A tryptophan flanked by nonpolar side chains and a stretch of acidic ones marks the binding site on this target, a tetratricopeptide repeat protein from Aureispira. The binder is a nanobody of 113 residues. All structures and binding outcomes here are computed, not measured.

Target sequence: MNMKDDYPGDEVFDRIEELCDRGDAYMDEGKYRPALKRFWKAFDLLPAPKTQYPAGTWLLVCIGDINFQVQNYKGGVENLNKAKAFPEGAGNPFLHFRLAQCYFELDEKEAARTEFEQAFKVDGAAIFDDEDPKYWAFFQQKQ

Starting binder: DVQLQASGGGSVQAGGSLRLSCVASQNTSGLFTLGWYRQVPGSQRERVALIFSSITVSAGSVEGRFTISRDNAKNSIYLQMNNLKPEDSAVYYCRARDVRSYWGQGTQVTVSS

Here is the predicted structure of the unmutated complex.
């Protein structure tokens, strides 16, 4: 596999980083809709097929995180599952953790437990730190 | 939040070598990108080298001379800089990204002719 094909080039990557920096600034201000627009614009800059780029992975995870933050849990499920098909998306502990939270909030408890287990395998209990304690309590229950 | 602490800068003669280190405050396995950037006063900050996924990339100006690496056991990334040139003089910053971006404090590299 030619790993160089997984890089969109300096010009495109510079623009992606600039958009993400602006998105981060909006997130710091609690302005989720403008942040989301910046991350989607950055994703749209990736050449086709977008699925060969690791930058697509982290952009979709950023979008899924914002979806979670604004309680658009269905959007989060859609985008975080999409990210699994991008390089190193499947197995990323943060991806699985946010996906689990989205499933949990949708009352999809079996799917949530599966995704929490994937995140736990990589990062252990620490990934539950600084999160609502209900997720850790749920994860510790036997089913 | 990830805190990054960069070190290893200094003064060296052209042709010399330096190794920069950046220690993260927590496990780096969940981070999407890890990289080194540099800035000369009055200029835009430029990316020098980046690790993301299983690949590394380097700016053309440093290709073959600089090598980025990581040691997950130490939550650290490194920049090995060989055959240094005066134009490599800059403040060097490490950066990490998960859904947010984190910057280390700069470390000065000065290459004299």

That tryptophan is target Trp58, and binder Phe32, Thr33 and Arg97 start out against it. Each mutant is compared with the parent sequence, meaning the best design so far.

## Positions 33 and 52

Would Thr33→Phe/Phe52→Ile count as an affinity-maturing change?

Prediction: Yes, modelled affinity improves, and both mutations enter the parent sequence.

In CDR1, Phe33 keeps threonine's contact with target Trp58 and also reaches target Phe13. In CDR2, Ile52 stays on target Pro54 and trades target Tyr7 for Ala55, while binder Leu50 and Ile55 take up that tyrosine. Bridging the target's aromatic rings may help, but neither mutation can be credited alone.

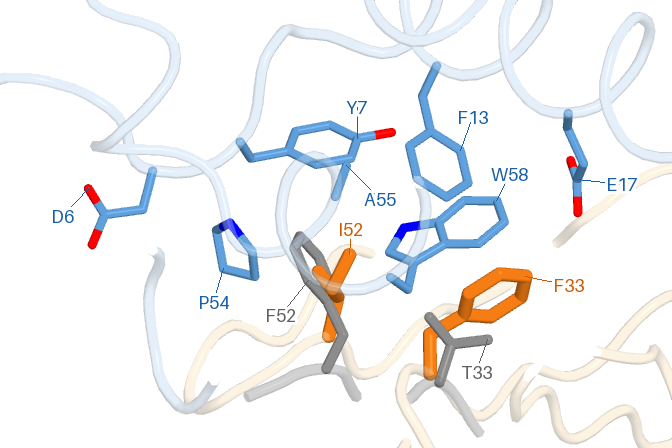
Thr33→Phe/Phe52→Ile near target Tyr7, Phe13, Pro54, Ala55 and Trp58, with old side chains gray, new ones orange and target residues blue. Throughout, dashed lines are the polar contacts of just the one model drawn; the text counts only contacts that most of the models share.

## Positions 32 and 50

What does Phe32→Glu/Leu50→Ile do to the interaction?

Prediction: It is expected to loosen it, so the parent sequence stays.

Binder Phe32 lies against target Trp58, Val61 and Asn92, whereas glutamate finds no steady partner. Binder Ile50 keeps target Phe13 but loses Tyr7, and binder Phe33, Ile52 and Val99 also shed contacts. A charge probably suits this largely nonpolar patch poorly, though either mutation could contribute.

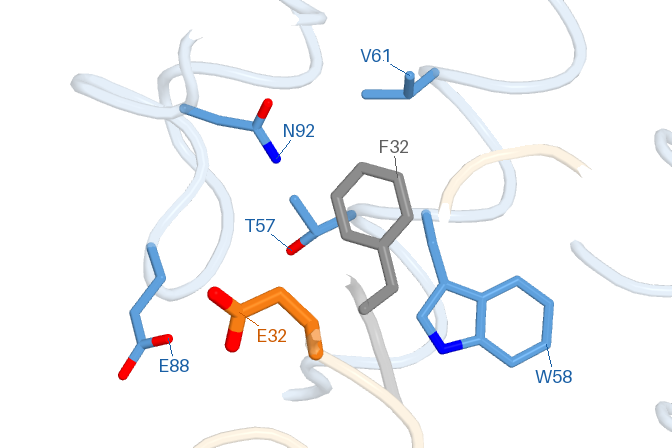
Phe32→Glu beside target Trp58, Val61 and Asn92.

## Leucine at 99

Is the Val99→Leu mutant worse at binding than the parent sequence?

Prediction: No, their computed binding is comparable, and valine stays.

In CDR3, Val99 touches target Val61, Cys62, Asp65 and Phe94. The longer leucine exchanges target Cys62 for Arg98, apparently an even trade.

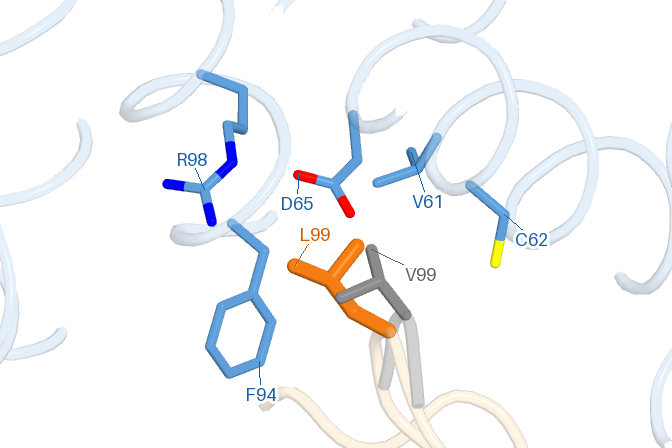
Val99→Leu among target Val61, Cys62, Asp65, Phe94 and Arg98.

## Asparagine at 99

Does the Val99→Asn mutant bind more tightly or more loosely than the parent sequence?

Prediction: Neither; it is expected to bind about as well and is not kept.

Asparagine gives up target Val61 and Cys62, retains Phe94 and hydrogen-bonds to Asp65. The polar bond may offset the lost packing.

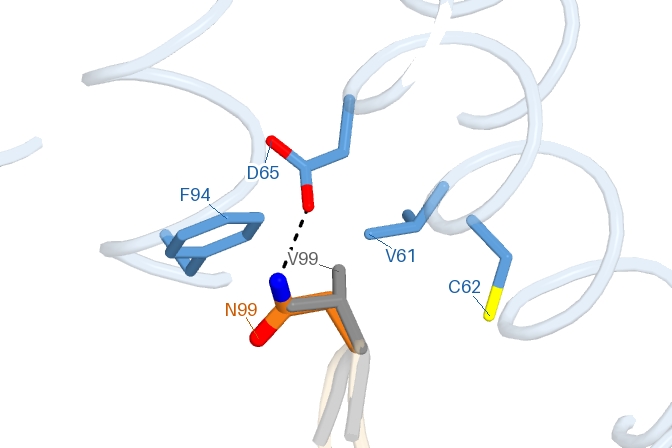
Val99→Asn with target Val61, Cys62, Asp65 and Phe94.

## Position 98

Would Asp98→Gly mature the binder's affinity?

Prediction: Yes, computed affinity rises, and Gly98 joins the parent sequence.

This CDR3 aspartate only grazes target Cys62, and glycine merely brushes target Trp58 and Cys62, so contacts do not explain the gain. Removing a negative charge near an acidic surface may help, as may glycine's backbone freedom.

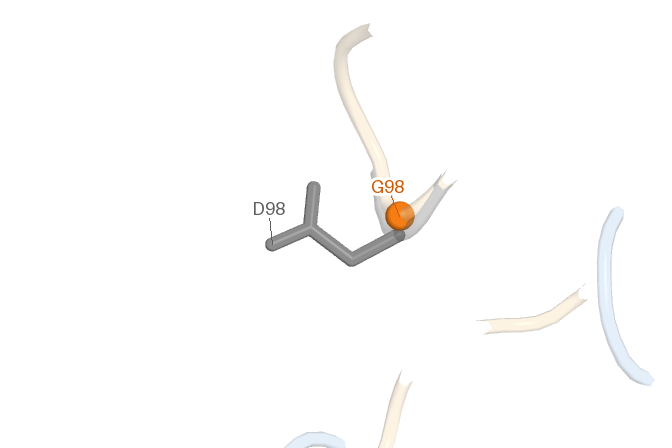
Asp98→Gly, with no target residue close enough to draw.

## Position 55

How does Ile55→Trp affect the interaction?

Prediction: It loosens the modelled interaction, and isoleucine remains.

Ile55 in CDR2 rests against target Lys4, Asp6, Tyr7 and Pro54. Tryptophan reaches only target Met3 and Lys4, and binder Ile52 loses target Ala55. The large ring seems unable to settle where isoleucine fits.

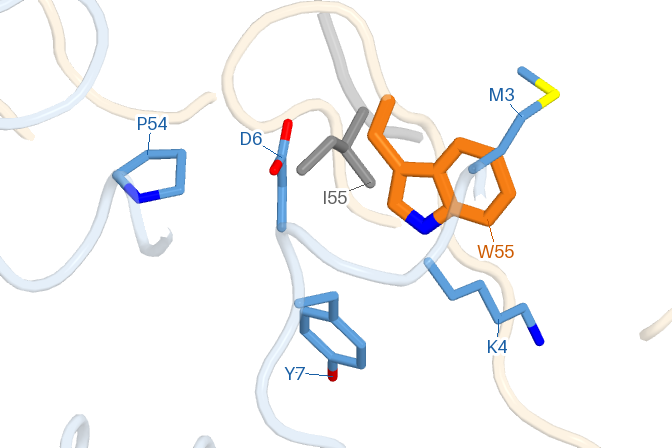
Ile55→Trp near target Met3, Lys4, Asp6, Tyr7 and Pro54.

## Position 50

Is Leu50→Tyr worse for binding than the parent sequence?

Prediction: Yes, predicted binding is far worse, and leucine stays.

Both side chains contact target Tyr7 and Phe13, and tyrosine even adds a hydrogen bond to the former. However, binder Arg47 loses its salt bridge to target Asp10, and binder Val99 leaves target Cys62. The extra bulk may disturb the wider interface.

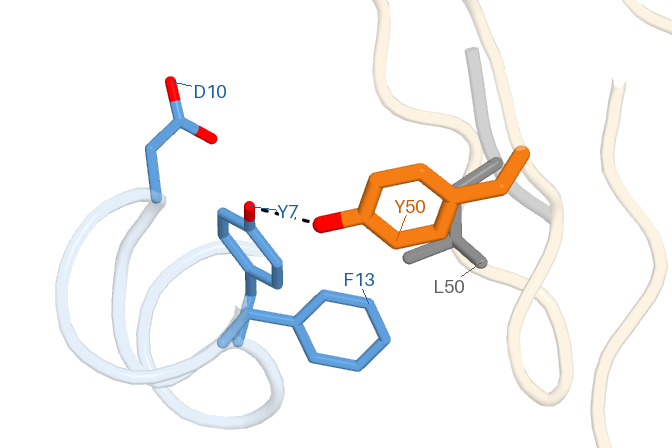
Leu50→Tyr beside target Tyr7, Asp10 and Phe13.

## Position 29

Does Ser29→His make binding tighter or looser?

Prediction: Neither; computed binding is about the same, so serine remains.

Ser29 in CDR1 skims target Pro93, Val122 and Asp123. Histidine makes fuller contact with the proline and valine, but packing at this edge appears to add little.

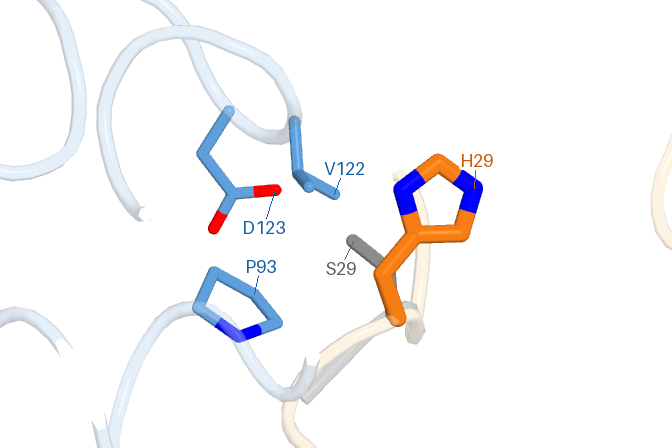
Ser29→His near target Pro93, Val122 and Asp123.

## Positions 33 and 52 again

Would Phe33→Leu/Ile52→Met be considered affinity-maturing?

Prediction: No, modelled affinity stays flat, and the parent sequence is unchanged.

Binder Leu33 holds target Phe13 but loses Trp58. Binder Met52 keeps target Pro54 and exchanges Ala55 for Tyr7 and Phe13. The flexible methionine may make up for the smaller leucine.

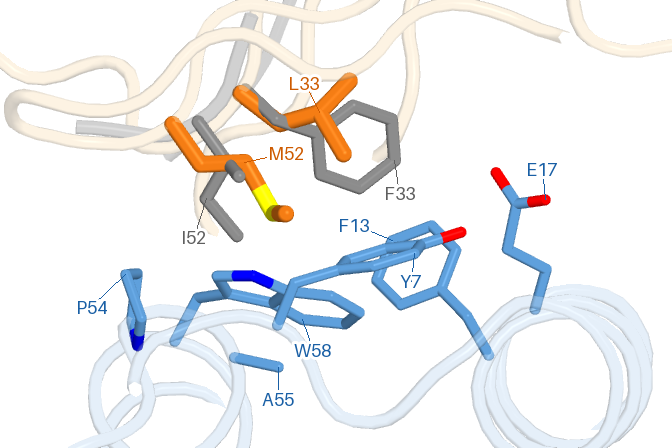
Phe33→Leu/Ile52→Met with target Tyr7, Phe13, Pro54, Ala55 and Trp58.

## Positions 29 and 32

What happens to the interaction with Ser29→Ile/Phe32→Ile?

Prediction: It is expected to loosen, and neither mutation is kept.

Binder Ile29 leans on target Val122, while binder Ile32 keeps target Trp58 but swaps Val61 for Thr57. The salt bridge from binder Arg47 to target Asp10 also goes. As with glutamate at 32, losing the ring is a plausible cause, but both mutants carry a second mutation.

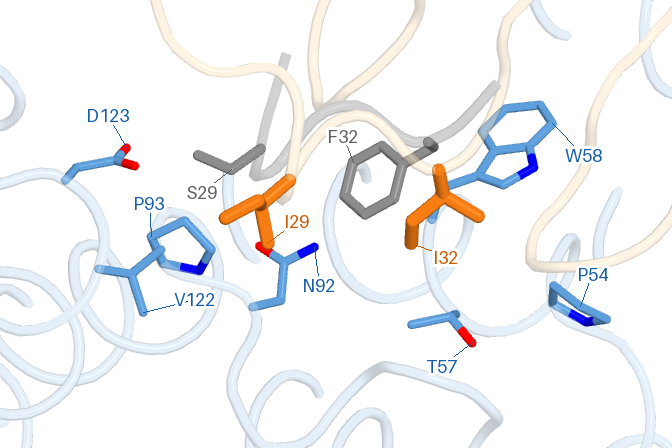
Ser29→Ile/Phe32→Ile near target Thr57, Trp58, Pro93 and Val122.

## Positions 56 and 99

Is the Thr56→Asp/Val99→Leu mutant a poorer binder than the parent sequence?

Prediction: No, they are comparable as modelled, and the parent sequence stands.

In CDR2, Thr56 makes a backbone hydrogen bond to target Lys4, whereas aspartate has no lasting contact. Binder Leu99 leaves target Val61 and Cys62 for Arg98. Binder Leu31 and Phe32 gain contact with target Phe94, which may compensate.

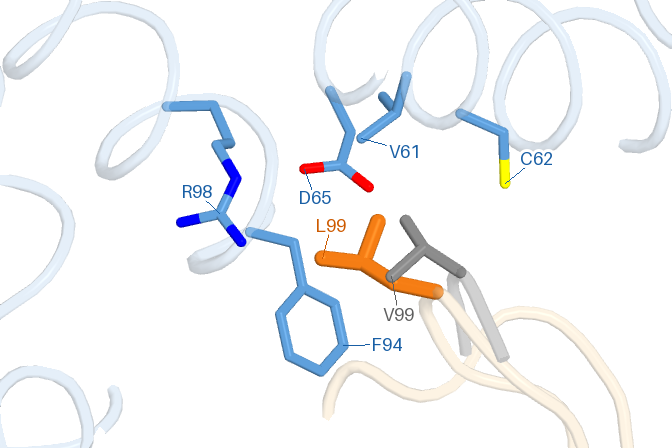
Val99→Leu beside target Val61, Cys62, Asp65, Phe94 and Arg98.

## Position 30

Does the Gly30→Arg mutant hold the target more tightly or more loosely?

Prediction: Neither; expected binding is similar, and glycine stays.

Gly30 in CDR1 lightly touches target Asn92 and Pro93. Arginine extends toward target Asp123, Ala126 and Ile127 but hardly engages them, so its charge seems to go unused.

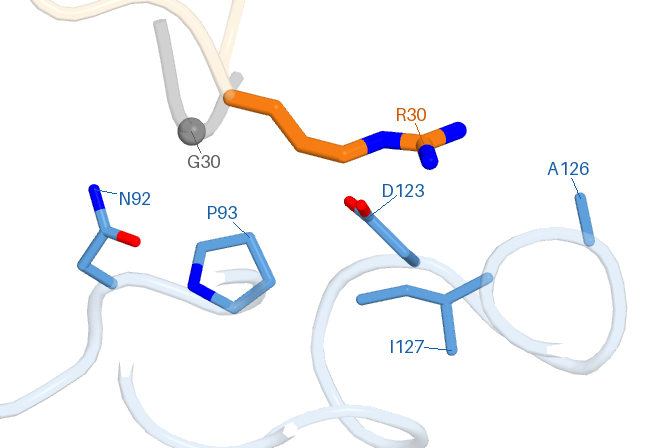
Gly30→Arg with target Asn92, Pro93, Asp123, Ala126 and Ile127.

## Position 97

Is Arg97→Gln an affinity-maturing mutation?

Prediction: Yes, it matures computed affinity, and Gln97 enters the parent sequence.

In CDR3, glutamine keeps arginine's packing against target Trp58 but gives up its salt bridge to target Asp24. Binder Arg95 and Arg100 also lose bridges, to target Asp21 and Asp24 respectively. These losses do not explain the gain; less crowding of positive charge within the loop is one possibility.

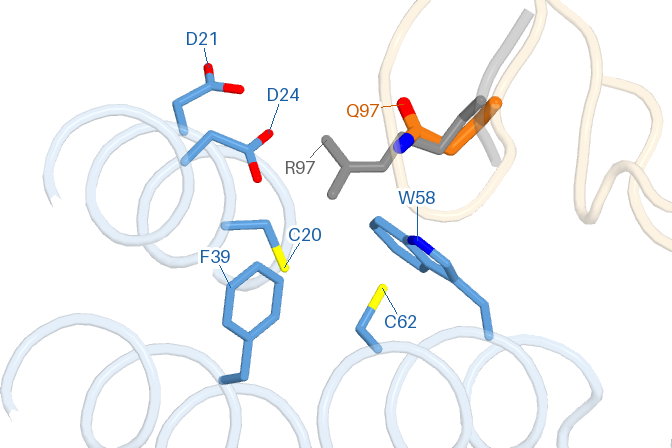
Arg97→Gln near target Asp21, Asp24 and Trp58.

## Positions 30 and 101

What does Gly30→Gln/Ser101→Tyr do to the interaction?

Prediction: It greatly loosens the modelled interaction, and both mutations are dropped.

Binder Gly30 now has a backbone hydrogen bond to target Asn92; glutamine instead bonds to target Asp123 and touches Pro93. In CDR3, Ser101 only grazes target Asp24, while tyrosine lies against Asp21 and Asp24. Binder Val99 loses target Val61 and Cys62. Added bulk may shift the loops, though the mutations' effects cannot be separated.

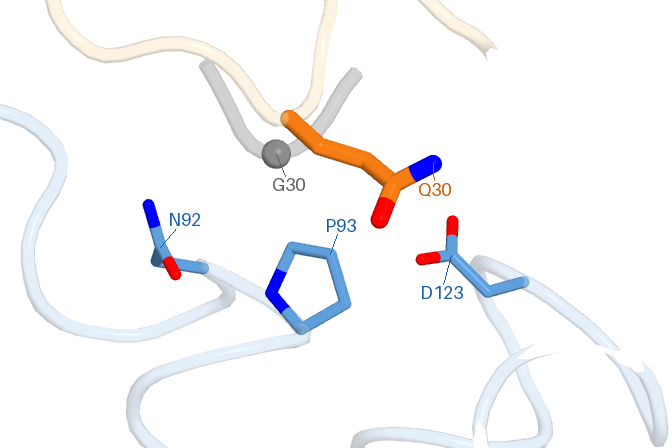
Gly30→Gln beside target Asn92, Pro93 and Asp123.

## Tyrosine at 33

Does the Phe33→Tyr mutant bind worse than the parent sequence?

Prediction: No, predicted binding is comparable, and phenylalanine stays.

The ring still contacts target Phe13 and Trp58, and tyrosine adds a hydrogen bond to target Glu17. That bond may only repay the cost of stripping water from the hydroxyl.

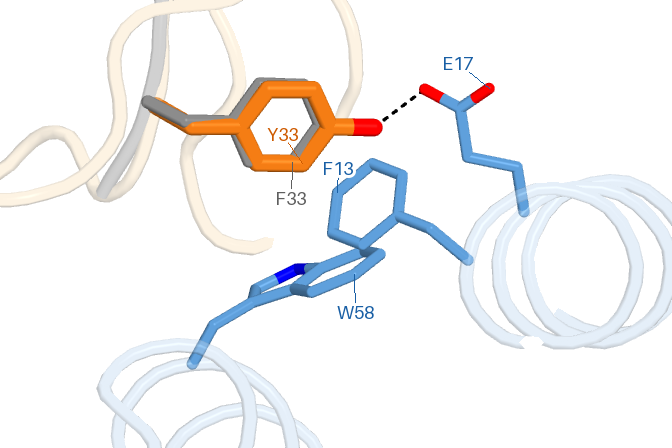
Phe33→Tyr with target Phe13, Glu17 and Trp58.

## The resulting design

The best design carries Thr33→Phe/Phe52→Ile/Arg97→Gln/Asp98→Gly. It is predicted to bind far better than the start, with a confidently modelled interface.

Final binder: DVQLQASGGGSVQAGGSLRLSCVASQNTSGLFFLGWYRQVPGSQRERVALIISSITVSAGSVEGRFTISRDNAKNSIYLQMNNLKPEDSAVYYCRAQGVRSYWGQGTQVTVSS

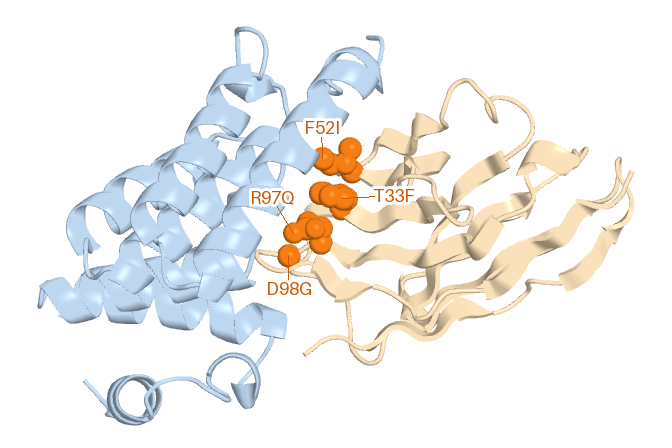
The whole final complex, with the target pale blue, the binder pale orange and side chains that differ from the start as orange spheres.

## What does this target want from a binder?

The predictions favor nonpolar cover for the target's aromatic residues. Binder Phe32 and Phe33 meet target Trp58, alongside neutral Gln97. Position 33 also reaches target Phe13 and accepts tyrosine, or leucine when paired with Met52. Medium-sized aliphatic side chains at binder 50, 52 and 55 suit the surface around target Tyr7, Phe13 and Pro54.

Binder Tyr37, Arg47, Arg95 and Arg100, all left unmutated, engage the acidic stretch of target Asp10, Asp14, Glu17 and Asp28. Glycine is favored over aspartate at binder 98, while 99 tolerates valine, leucine or asparagine.

The predictions disfavor tyrosine at binder 50 and tryptophan at 55 and, less certainly, replacing Phe32 or enlarging 30 and 101 together. They give little reason to add hydrogen bonds or salt bridges at the expense of existing packing.